# Shaping an antibody interface against a PC4 domain protein

The target is a transcriptional coactivator p15 (PC4) C-terminal domain-containing protein from the Parcubacteria group, possibly a single domain of it.

Target sequence: MERLDNTPDLPENIEIKIGLKVIVESFLYEVESKKADGRWLLFREGPNKQLVPRLHITLTEEAIRYWLKKAQKELRKW

Starting antibody Fv: VH: EVQLVESGGGLVKPGGSLRLSCAASGFTFSKYFMNWVRQAPGKGLEWVGRIQNKAAFYPTDYAAPVKGRFTISRDDSKNTLYLQMNSLKSEDTAVYYCTTDHWYQFRYKPVDYWGQGTLVTVSS VL: QSVLTQPPSVSGAPGQRVTISCTGSSSYNIGSQGVYWYQQLPGTAPKLIIYGNNNRPSGVPDRFSASKSGPSASLAITGLQAEDEADYYCQSYDIRDILSLVFGTGTKVTVL

Structure prediction before any mutation:
């Protein structure tokens, strides 16, 4: 979707999908799938690429949008 | 020093209710996912449920045998984890442990904090 | 419900090596979240002795080691000592659902 004024999309407008990156408390997560209960499964880099390559959390859409908004707010302070 | 101290266990009749508490100290409680794990006398460990942290907006998850009857909550301002148990059954008899989910701390060293447990006995 | 199967017991003489297997069902594999191992001494809470498949927390002797291959994991105790007599549980996460914690059935280690 095209941006209106060269600012990032508003958090409520960003499509949540596989591959979306979300910074949660200084960790970079990526959306891996949607769960049957409507929550999203996200992962970050695990401590051992061969044995434990990913660490997962589940987030609601509300939580994802909160962190997207928080990241945009921090970028604007630059 | 890290401490987790469970309380609120006791004898209750089937169909009754009980609320367990887990007081935490010595770490930043609001950042951790917390689990309840139980162990029936002479049996193995069984996961009861989890509550995620403040950053995740506190989602809860439950094992099938307790879903709909048990509710996990937390009060980060009091560093306390709770387990509300309703419609108790004899198969709920167990020692209940609160424990940290070591997953969040996988960055450097594992965090493996357990309380000493509180006994819940469900009997006529 | 997912189950991790362990032998009910293993035994060994002091100084020997014992191993404990931990295997998921045919419809369940030990996931990418890693395998964790707990020691439970009688009358006490469990203690984590292996995390992320083969890492030891501070204070755990290097005679405890672990490995994972496909749907199976294994804990090894070498130089078996009397204080190693305890119950041992493997644990993983079931990524197919709500990241449920799945504990193994437990193994009693007896030192002869």
């Amino acid at each position: 979707m095209e941006r209106l004024d060269n600012t990032p999309d508003l958090p409520e407008n960003i499509e949540i999908k596989i591959g979306l990156k979300v910074i949660v408390e200084s960790f970079l997560y990526e959306v891996e799938s949607k769960k049957a209960d409507g929550r999203w499964l996200l992962f970050r880099e695990g401590p051992n690429k061969q044995l434990v390559p990913r660490l997962h959390i589940t987030l609601t859409e509300e939580a994802i949008r909160y962190w997207l908004k928080k990241a945009q707010k921090e970028l604007r302070k630059w | 020093e890290v401490q987790l101290v469970e309380s609120g266990g006791g004898l209750v009749k089937p169909g009754g209710s009980l609320r367990l508490s887990c007081a935490a100290s010595g770490f930043t409680f609001s950042k951790y996912f917390m689990n309840w794990v139980r162990q029936a006398p002479g049996k193995g460990l069984e996961w009861v449920g989890r509550i995620q942290n403040k950053a995740a907006f506190y989602p809860t998850d439950y094992a099938a045998p307790v879903k709909g009857r048990f509710t996990i909550s937390r009060d980060d301002s009091k560093n306390t984890l709770y387990l509300q148990m309703n419609s108790l059954k004899s198969e709920d008899t167990a020692v209940y442990y609160c424990t940290t989910d070591h997953w969040y701390q996988f960055r450097y060293k594992p965090v493996d904090y357990w309380g000493q447990g509180t006994l819940v006995t469900v009997s006529s | 419900q997912s189950v991790l199967t362990q032998p009910p017991s293993v035994s060994g003489a002091p100084g020997q090596r014992v191993t404990i297997s931990c295997t998921g069902s045919s419809s369940y594999n030990i996931g990418s979240q890693g395998v964790y191992w707990y020691q439970q001494l009688p009358g006490t809470a469990p203690k984590l002795i292996i995390y992320g498949n083969n890492n030891r927390p501070s204070g755990v002797p290097d005679r405890f080691s672990a490995s994972k291959s496909g749907p199976s994991a294994s804990l090894a105790i070498t130089g078996l000592q009397a204080e190693d007599e305890a119950d041992y549980y493997c644990q993983s996460y079931d990524i197919r659902d709500i990241l449920s914690l799945v504990f193994g059935t437990g193994t009693k280690v007896t030192v002869l």

Binder residues carry H: for the heavy chain or L: for the light chain, and target residues have no prefix. Numbering runs sequentially along each chain.

The site centers on a target strand, Leu55 to Thr58, which both antibody chains contact. CDR-H2 also rests against a helix bearing Glu62, Ala63, Tyr66 and Trp67, while the light chain reaches Lys35, Leu41 and the loop at Leu51. All structures and binding effects here are computed, not measured in a laboratory. Each round mutates the baseline, meaning the best design so far.

## The heavy-chain loops and CDR-L3

Round 1 makes H:p.Pro59Arg at a CDR-H2 proline that grazes Arg39. Predicted association is strongly disfavored relative to the baseline. No reliable pose emerges, but the mutation may loosen the loop or bring like charges together.

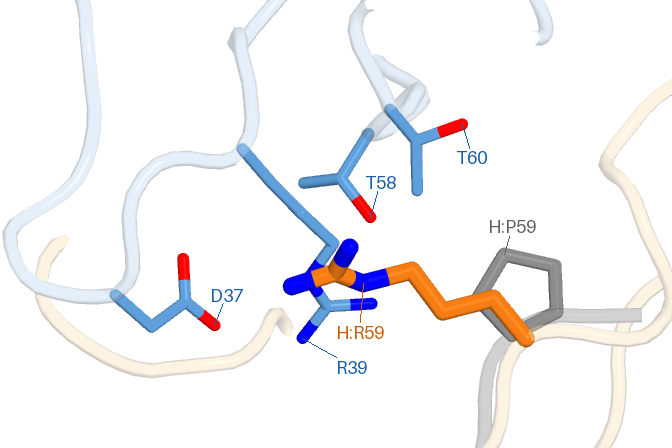
H:p.Pro59Arg overlaid on the earlier pose, with the old side chain gray, the new one orange, and target Asp37, Arg39, Thr58 and Thr60 blue. Only one of the repeated predictions is pictured each time, with dashes for its possible hydrogen bonds; the text goes by what most predictions agree on, which may be fewer bonds.

Round 2 combines H:p.Ala55Leu/H:p.Pro59Tyr/L:p.Asn54Gln. The alanine sits against Glu25 and Trp67, with a backbone hydrogen bond to the latter; the proline and asparagine skim Arg39 and Leu51, respectively. The variant is predicted to bind far less favorably than the baseline. Its placement is uncertain, and no single mutation can be blamed.

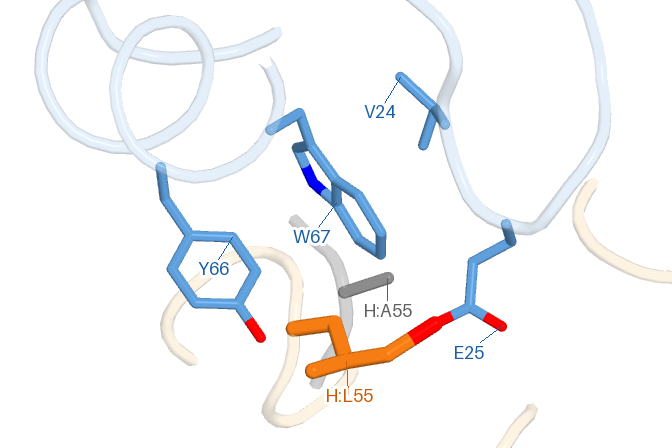
H:p.Ala55Leu with target Val24, Glu25, Tyr66 and Trp67.

Round 3 tries H:p.Phe57Leu/H:p.Tyr104Phe/H:p.Phe106Trp. H:Phe57 lies across Glu62, Ala63 and Tyr66, while in CDR-H3, H:Tyr104 brushes Glu25 and H:Phe106 meets Leu55. The set is predicted to render the binder much less potent. No dependable structure results, though losing the ring on the helix may contribute.

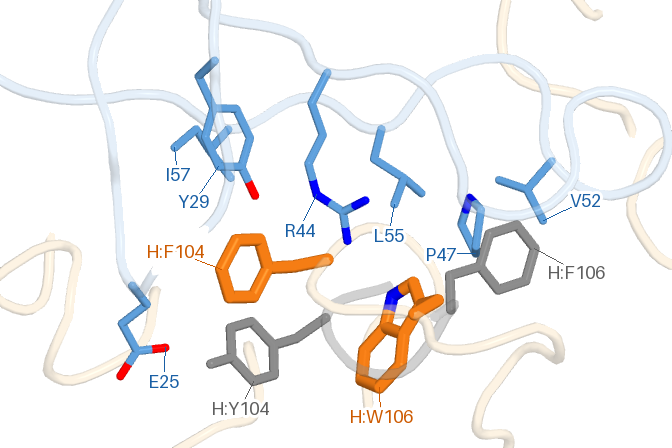
H:p.Tyr104Phe/H:p.Phe106Trp with target residues including Glu25, Arg44 and Leu55.

Round 4 introduces L:p.Asp97Gln in CDR-L3, where the aspartate's backbone hydrogen-bonds to Lys35. Predicted binding verdict: worsened. The new contacts are unresolved, but a negative charge near that lysine may be useful.

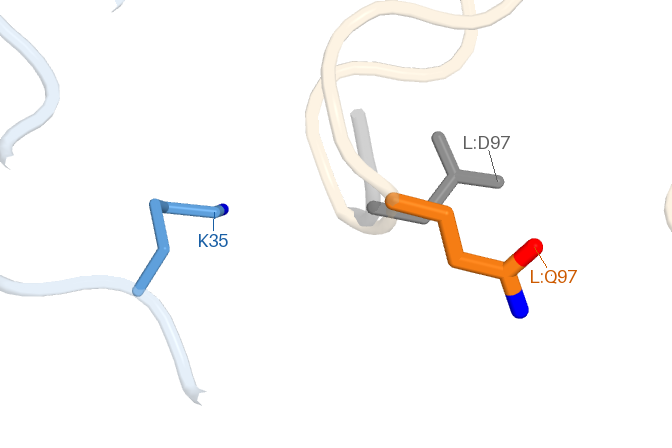
L:p.Asp97Gln with target Lys35.

Round 5 applies H:p.Ala55Trp to the alanine against Glu25 and Trp67. Computed association is disfavored relative to the baseline. The pose is uncertain; an indole is probably too bulky where the backbone approaches the target so closely.

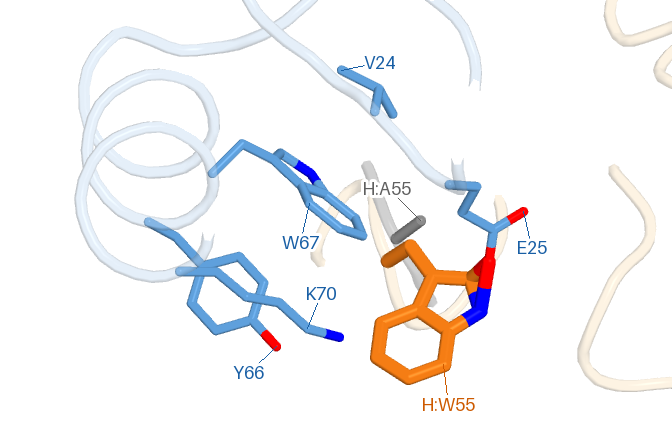
H:p.Ala55Trp with target residues including Glu25, Tyr66 and Trp67.

Round 6 makes H:p.Phe33Trp in CDR-H1, whose phenyl ring rests on Ile57. The variant is predicted to bind less favorably than the baseline. It cannot be placed reliably, so crowding by the larger ring is only a possibility.

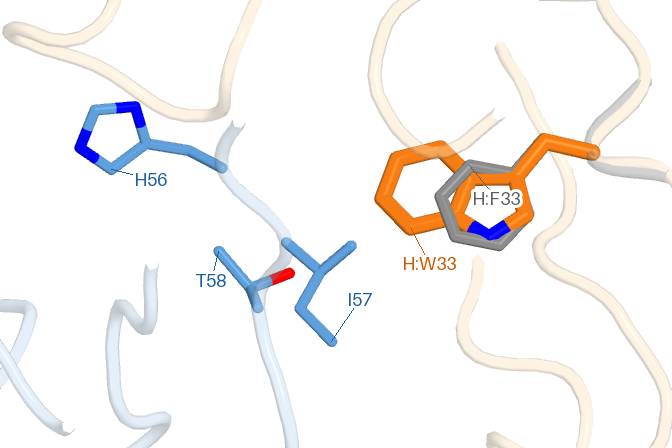
H:p.Phe33Trp overlaid on the earlier pose, with target His56, Ile57 and Thr58.

## The central strand and the light-chain rim

Round 7 combines H:p.Phe57Met/L:p.Gly34Tyr/L:p.Leu99Gln. The phenylalanine covers the helix, the CDR-L1 glycine grazes Val52, and the CDR-L3 leucine nestles against Leu41, His56 and Ile57. Together the mutations are expected to make binding far weaker. No trustworthy pose shows why, although two hydrophobic contact points change at once.

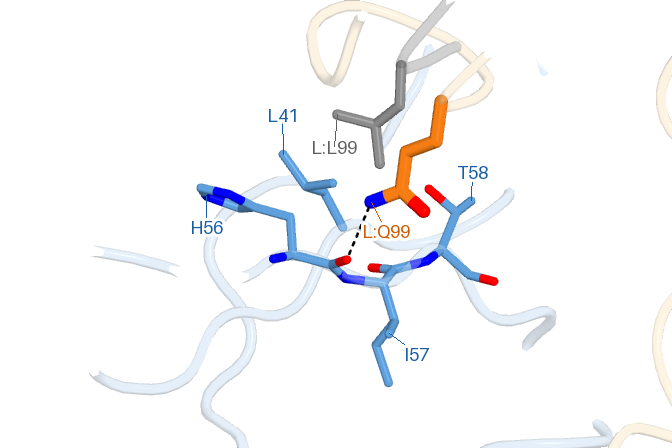
L:p.Leu99Gln with target Leu41, His56, Ile57 and Thr58.

Round 8 tries H:p.Tyr104Ser/L:p.Gly31Ser/L:p.Asn55Pro. The tyrosine brushes Glu25, and the other two, in CDR-L1 and CDR-L2, make no lasting contact. Predicted binding verdict: improved, and all three enter the baseline.

H:Ser104 skims Arg44, while L:Ser31 and L:Pro55 stay off the target. The pose shifts: L:Val35 forms a backbone-to-backbone hydrogen bond with Leu51, L:Ala66 meets Leu51, and L:Tyr36 meets Val52. Meanwhile L:Gln33 loses its hydrogen bonds and packing with His56. A closer fit to the Leu51 loop may explain the gain, which belongs to the set as a whole.

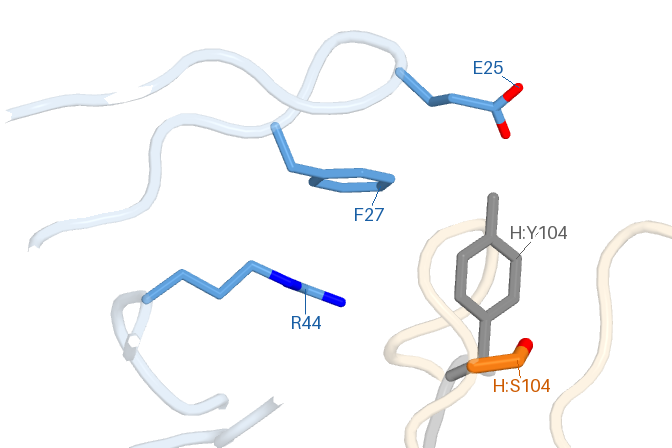
H:p.Tyr104Ser with target Glu25, Phe27 and Arg44.

Round 9 introduces H:p.Phe33Ile/H:p.Gln52Asn/L:p.Ile95Asp. The phenylalanine rests on Ile57, and the CDR-H2 glutamine hydrogen-bonds to the backbone and side chain of Thr58. The CDR-L3 isoleucine contacts His56 and bonds to Lys35 through its backbone. Predicted association is disfavored relative to the baseline. H:Ile33 loses contact, H:Asn52 hardly reaches Thr58, and L:Asp95 keeps only the backbone bond, suggesting a looser grip on the strand.

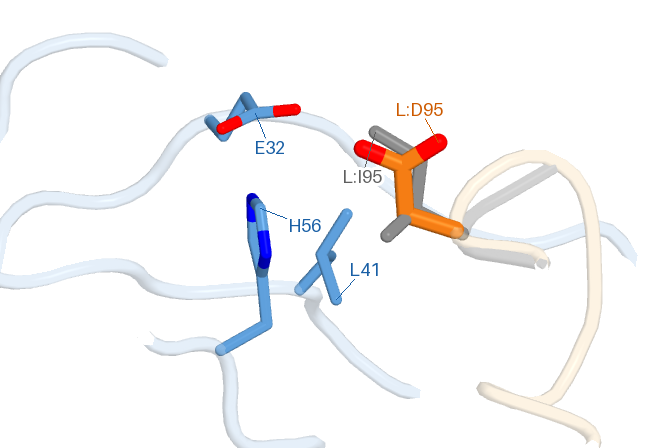
L:p.Ile95Asp with target Glu32, Leu41 and His56.

Round 10 makes H:p.Phe33Tyr/L:p.Gly52Tyr/L:p.Arg96Leu. Besides the ring on Ile57, this replaces a CDR-L2 glycine grazing Asn48 and Leu51 and a CDR-L3 arginine grazing Lys35. The variant is predicted to bind less favorably than the baseline. L:Tyr52 lies on Leu51 and Val52 and bonds to the Leu51 backbone. However, the pose shifts, H:Tyr33 only skims Ile57, and H:Gln52 loses its bonds to Thr58. Gains at the rim seem to come at the center's expense.

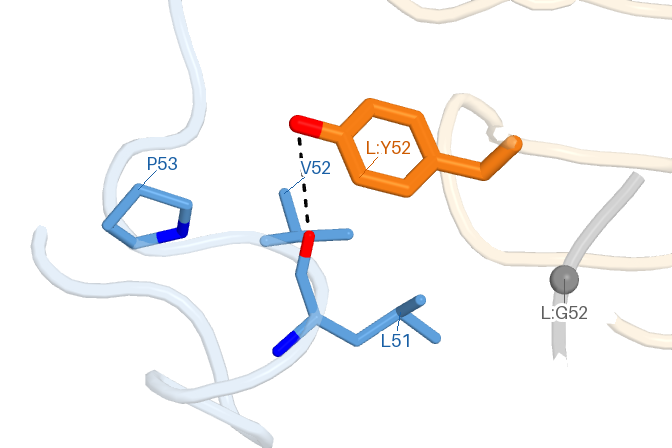
L:p.Gly52Tyr with target Leu51, Val52 and Pro53, the old binder overlaid on the new pose.

Round 11 applies L:p.Asp97Lys to an aspartate that now just brushes Lys35. This is expected to render the binder less potent. The lysine also brushes Lys35, but the contacts gained with Leu51 and Val52 in round 8 disappear. Together with round 4, this suggests that the negative charge matters.

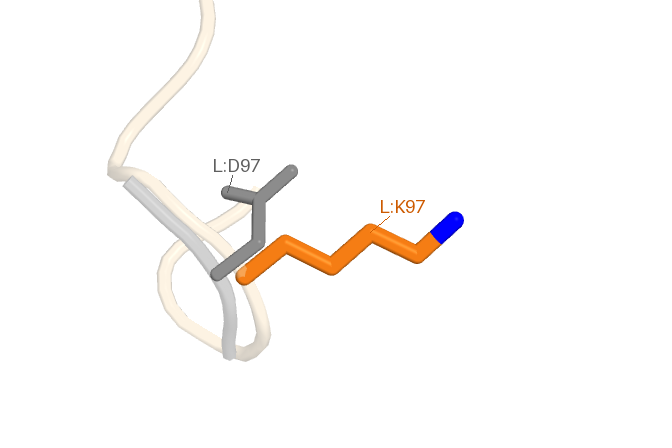
L:p.Asp97Lys, with no target residue near enough to draw.

Round 12 tests H:p.Phe33Tyr alone, at the ring on Ile57. Predicted binding verdict: about steady, so the baseline keeps phenylalanine. Tyrosine preserves the packing, implying that the hydroxyl is tolerated and that the loss in round 10 involves the other mutations.

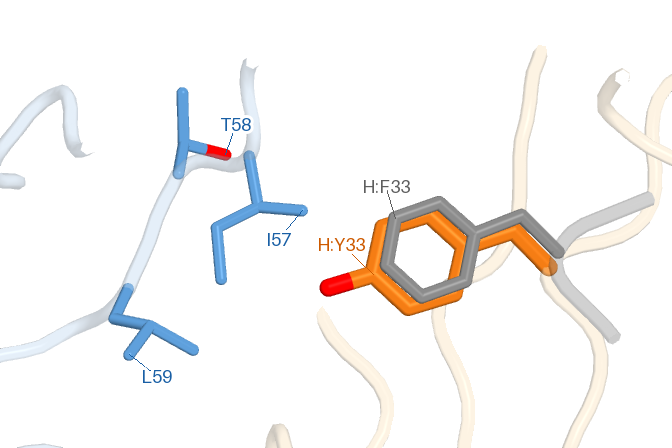
H:p.Phe33Tyr with target Ile57, Thr58 and Leu59.

## CDR-H3

Round 13 makes H:p.Arg107Glu, where the arginine's backbone hydrogen-bonds to Arg44. Computed association is favored over the baseline, and the mutation is kept. The glutamate has no persistent target contact, so contacts do not explain the gain. Relief of repulsion near Arg44 is one possibility.

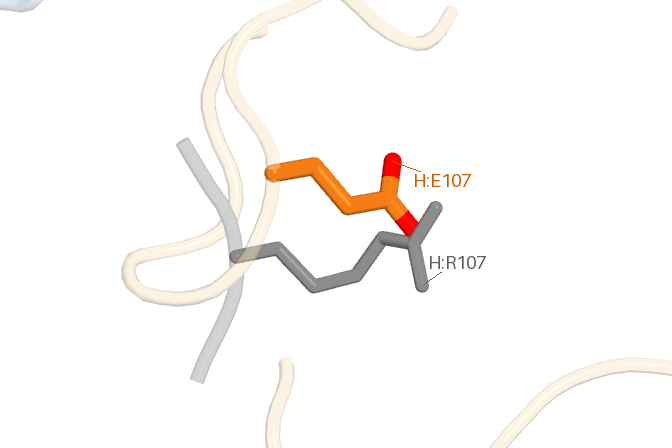
H:p.Arg107Glu, with no target residue near enough to draw.

## The helix face and the neighboring strands

Round 14 tries H:p.Ala55Gly at the alanine that both touches and hydrogen-bonds to Trp67. The variant is computed to bind far less favorably than the baseline. The backbone bond survives, but the packing is gone. Since larger residues also fare poorly, a methyl group appears to be the size that fits.

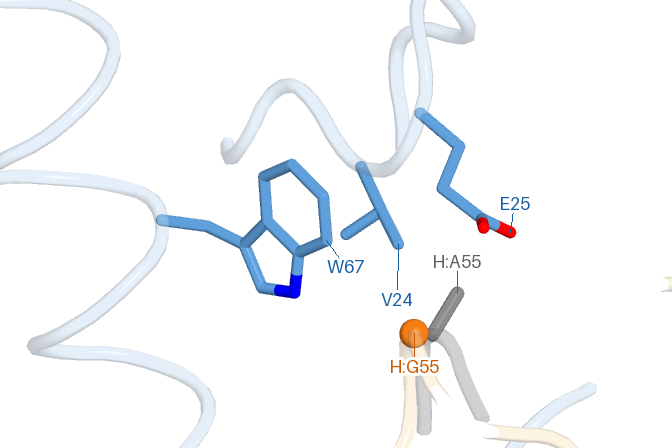
H:p.Ala55Gly with target Val24, Glu25 and Trp67.

Round 15 combines H:p.Gln52Asp/H:p.Gln105Met/L:p.Leu99Met. H:Gln52 bonds to Thr58, L:Leu99 rests on His56, and H:Gln105 in CDR-H3 lightly touches Glu25, Phe27, Tyr29, Arg44 and Ile57. The set is predicted to render the binder much less potent. L:Met99 retains His56, but H:Asp52 merely grazes Thr58 and H:Met105 only skims Arg44. CDR-H3 also loses packing against Pro47 and Glu25. Like asparagine, aspartate may be too short to bond to Thr58, though its effect is not isolated.

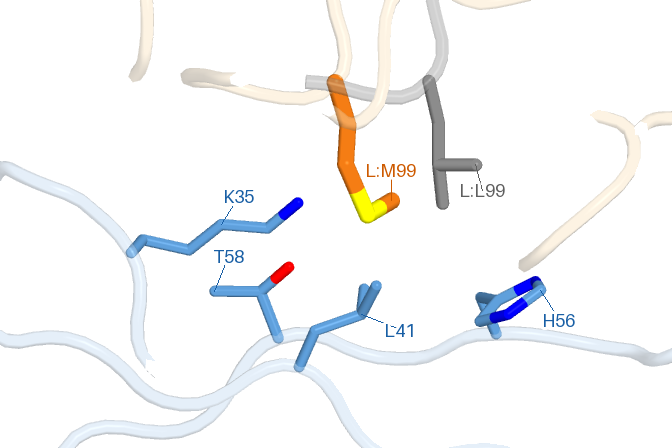
L:p.Leu99Met with target Lys35, Leu41, His56 and Thr58.

Round 16 introduces H:p.Gln52Glu at the same partner of Thr58. Predicted binding verdict: improved, and the mutation joins the baseline. Glutamate keeps the hydrogen bonds and adds packing against Ile57 and Thr58. Elsewhere, L:Ile95 gains Leu41 and H:Phe106 loses Glu25. Glutamate matches glutamine's reach, and its carboxylate may accept hydrogen bonds more strongly.

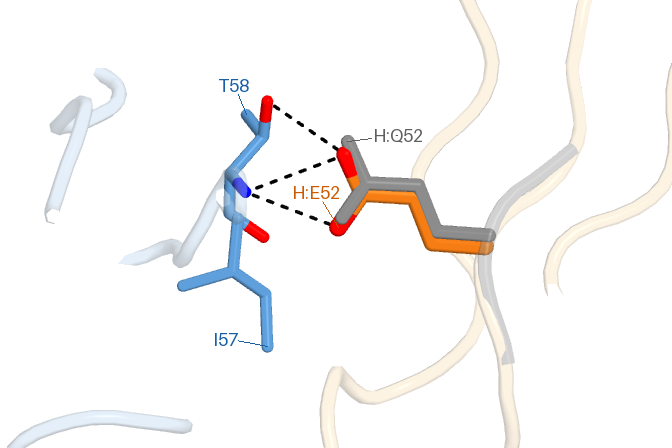
H:p.Gln52Glu with target Ile57 and Thr58.

Round 17 makes L:p.Gln33Asp/L:p.Asn54Trp/L:p.Leu99Pro. The glutamine brushes His56, the asparagine brushes Leu51, and the leucine sits against His56. Predicted association is favored over the baseline, and all three are carried forward.

L:Pro99 settles on Leu41, L:Asp33 skims Pro53, Arg54 and His56, and L:Trp54 makes no lasting contact. H:Trp103 trades Pro47 and Val52 for His56, H:Phe106 meets Phe27, and the H:Gln105 backbone bonds to Arg44. The benefit may therefore be partly indirect, and no one mutation can claim it.

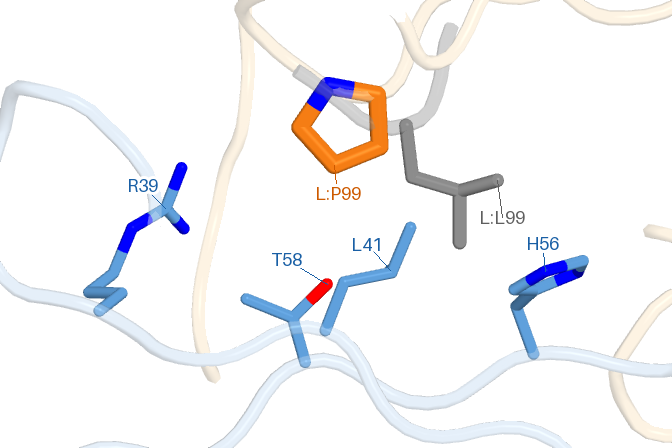
L:p.Leu99Pro with target Arg39, Leu41, His56 and Thr58.

Round 18 applies H:p.Phe57Asp to the ring spanning Glu62, Ala63 and Tyr66. The variant is expected to bind far less favorably than the baseline. The aspartate loses hold of the target and the pose shifts, breaking contacts with Thr58, Arg39 and Lys35. A short acid probably cannot cover this surface and may repel Glu62.

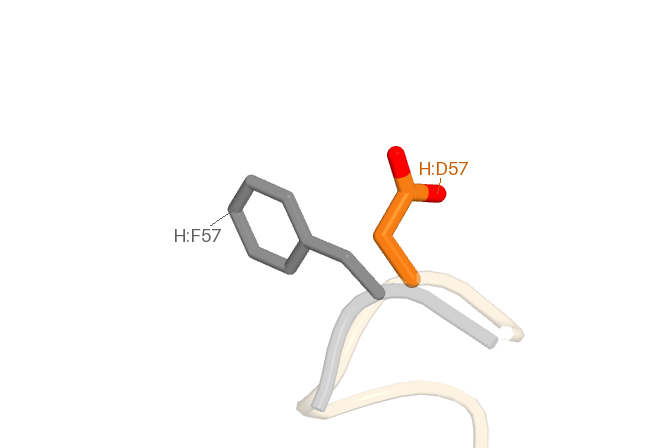
H:p.Phe57Asp, with the old binder overlaid on the new pose and no target residue near enough to draw.

## The whole interface

The best design is the baseline from round 17, predicted to bind far better than the start and modelled with a confident interface. It carries H:p.Gln52Glu/H:p.Tyr104Ser/H:p.Arg107Glu and L:p.Gly31Ser/L:p.Gln33Asp/L:p.Asn54Trp/L:p.Asn55Pro/L:p.Leu99Pro.

Final sequence: VH: EVQLVESGGGLVKPGGSLRLSCAASGFTFSKYFMNWVRQAPGKGLEWVGRIENKAAFYPTDYAAPVKGRFTISRDDSKNTLYLQMNSLKSEDTAVYYCTTDHWSQFEYKPVDYWGQGTLVTVSS VL: QSVLTQPPSVSGAPGQRVTISCTGSSSYNISSDGVYWYQQLPGTAPKLIIYGNWPRPSGVPDRFSASKSGPSASLAITGLQAEDEADYYCQSYDIRDIPSLVFGTGTKVTVL

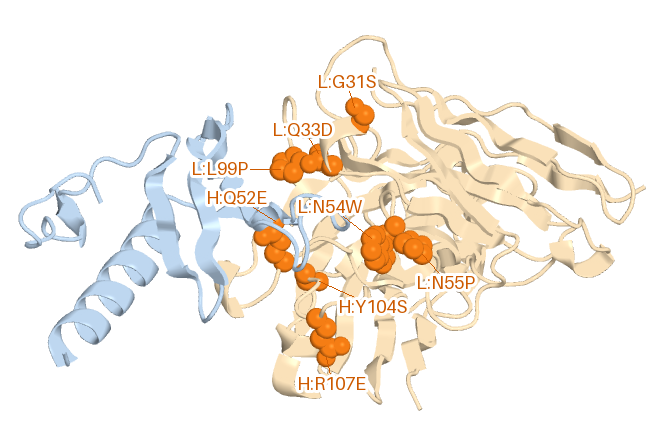
The final complex, with the target pale blue, the binder pale orange, and side chains that differ from the start as orange spheres.

On the target's helix, the predictions favor an aromatic ring at H:57 and alanine at H:55. On the central strand, they favor phenylalanine or tyrosine at H:33 and a hydrogen-bonding side chain at H:52 long enough to reach Thr58, preferably glutamate. Hydrophobic H:Trp103, H:Phe106, L:Ile95 and L:Pro99 cover Leu55, His56, Phe27 and Leu41 between them, although their separate contributions are untested.

Around this core, the predictions favor acids at L:97 and H:107, and the model shows salt bridges from H:Lys31 to Glu25 and from H:Asp61 to Arg39. Weakly contacting rim positions offer room for change, provided the central contacts survive. The predictions argue against replacing H:Pro59, enlarging or shrinking H:Ala55, putting tryptophan at H:33, shortening H:52, or removing the ring from H:57.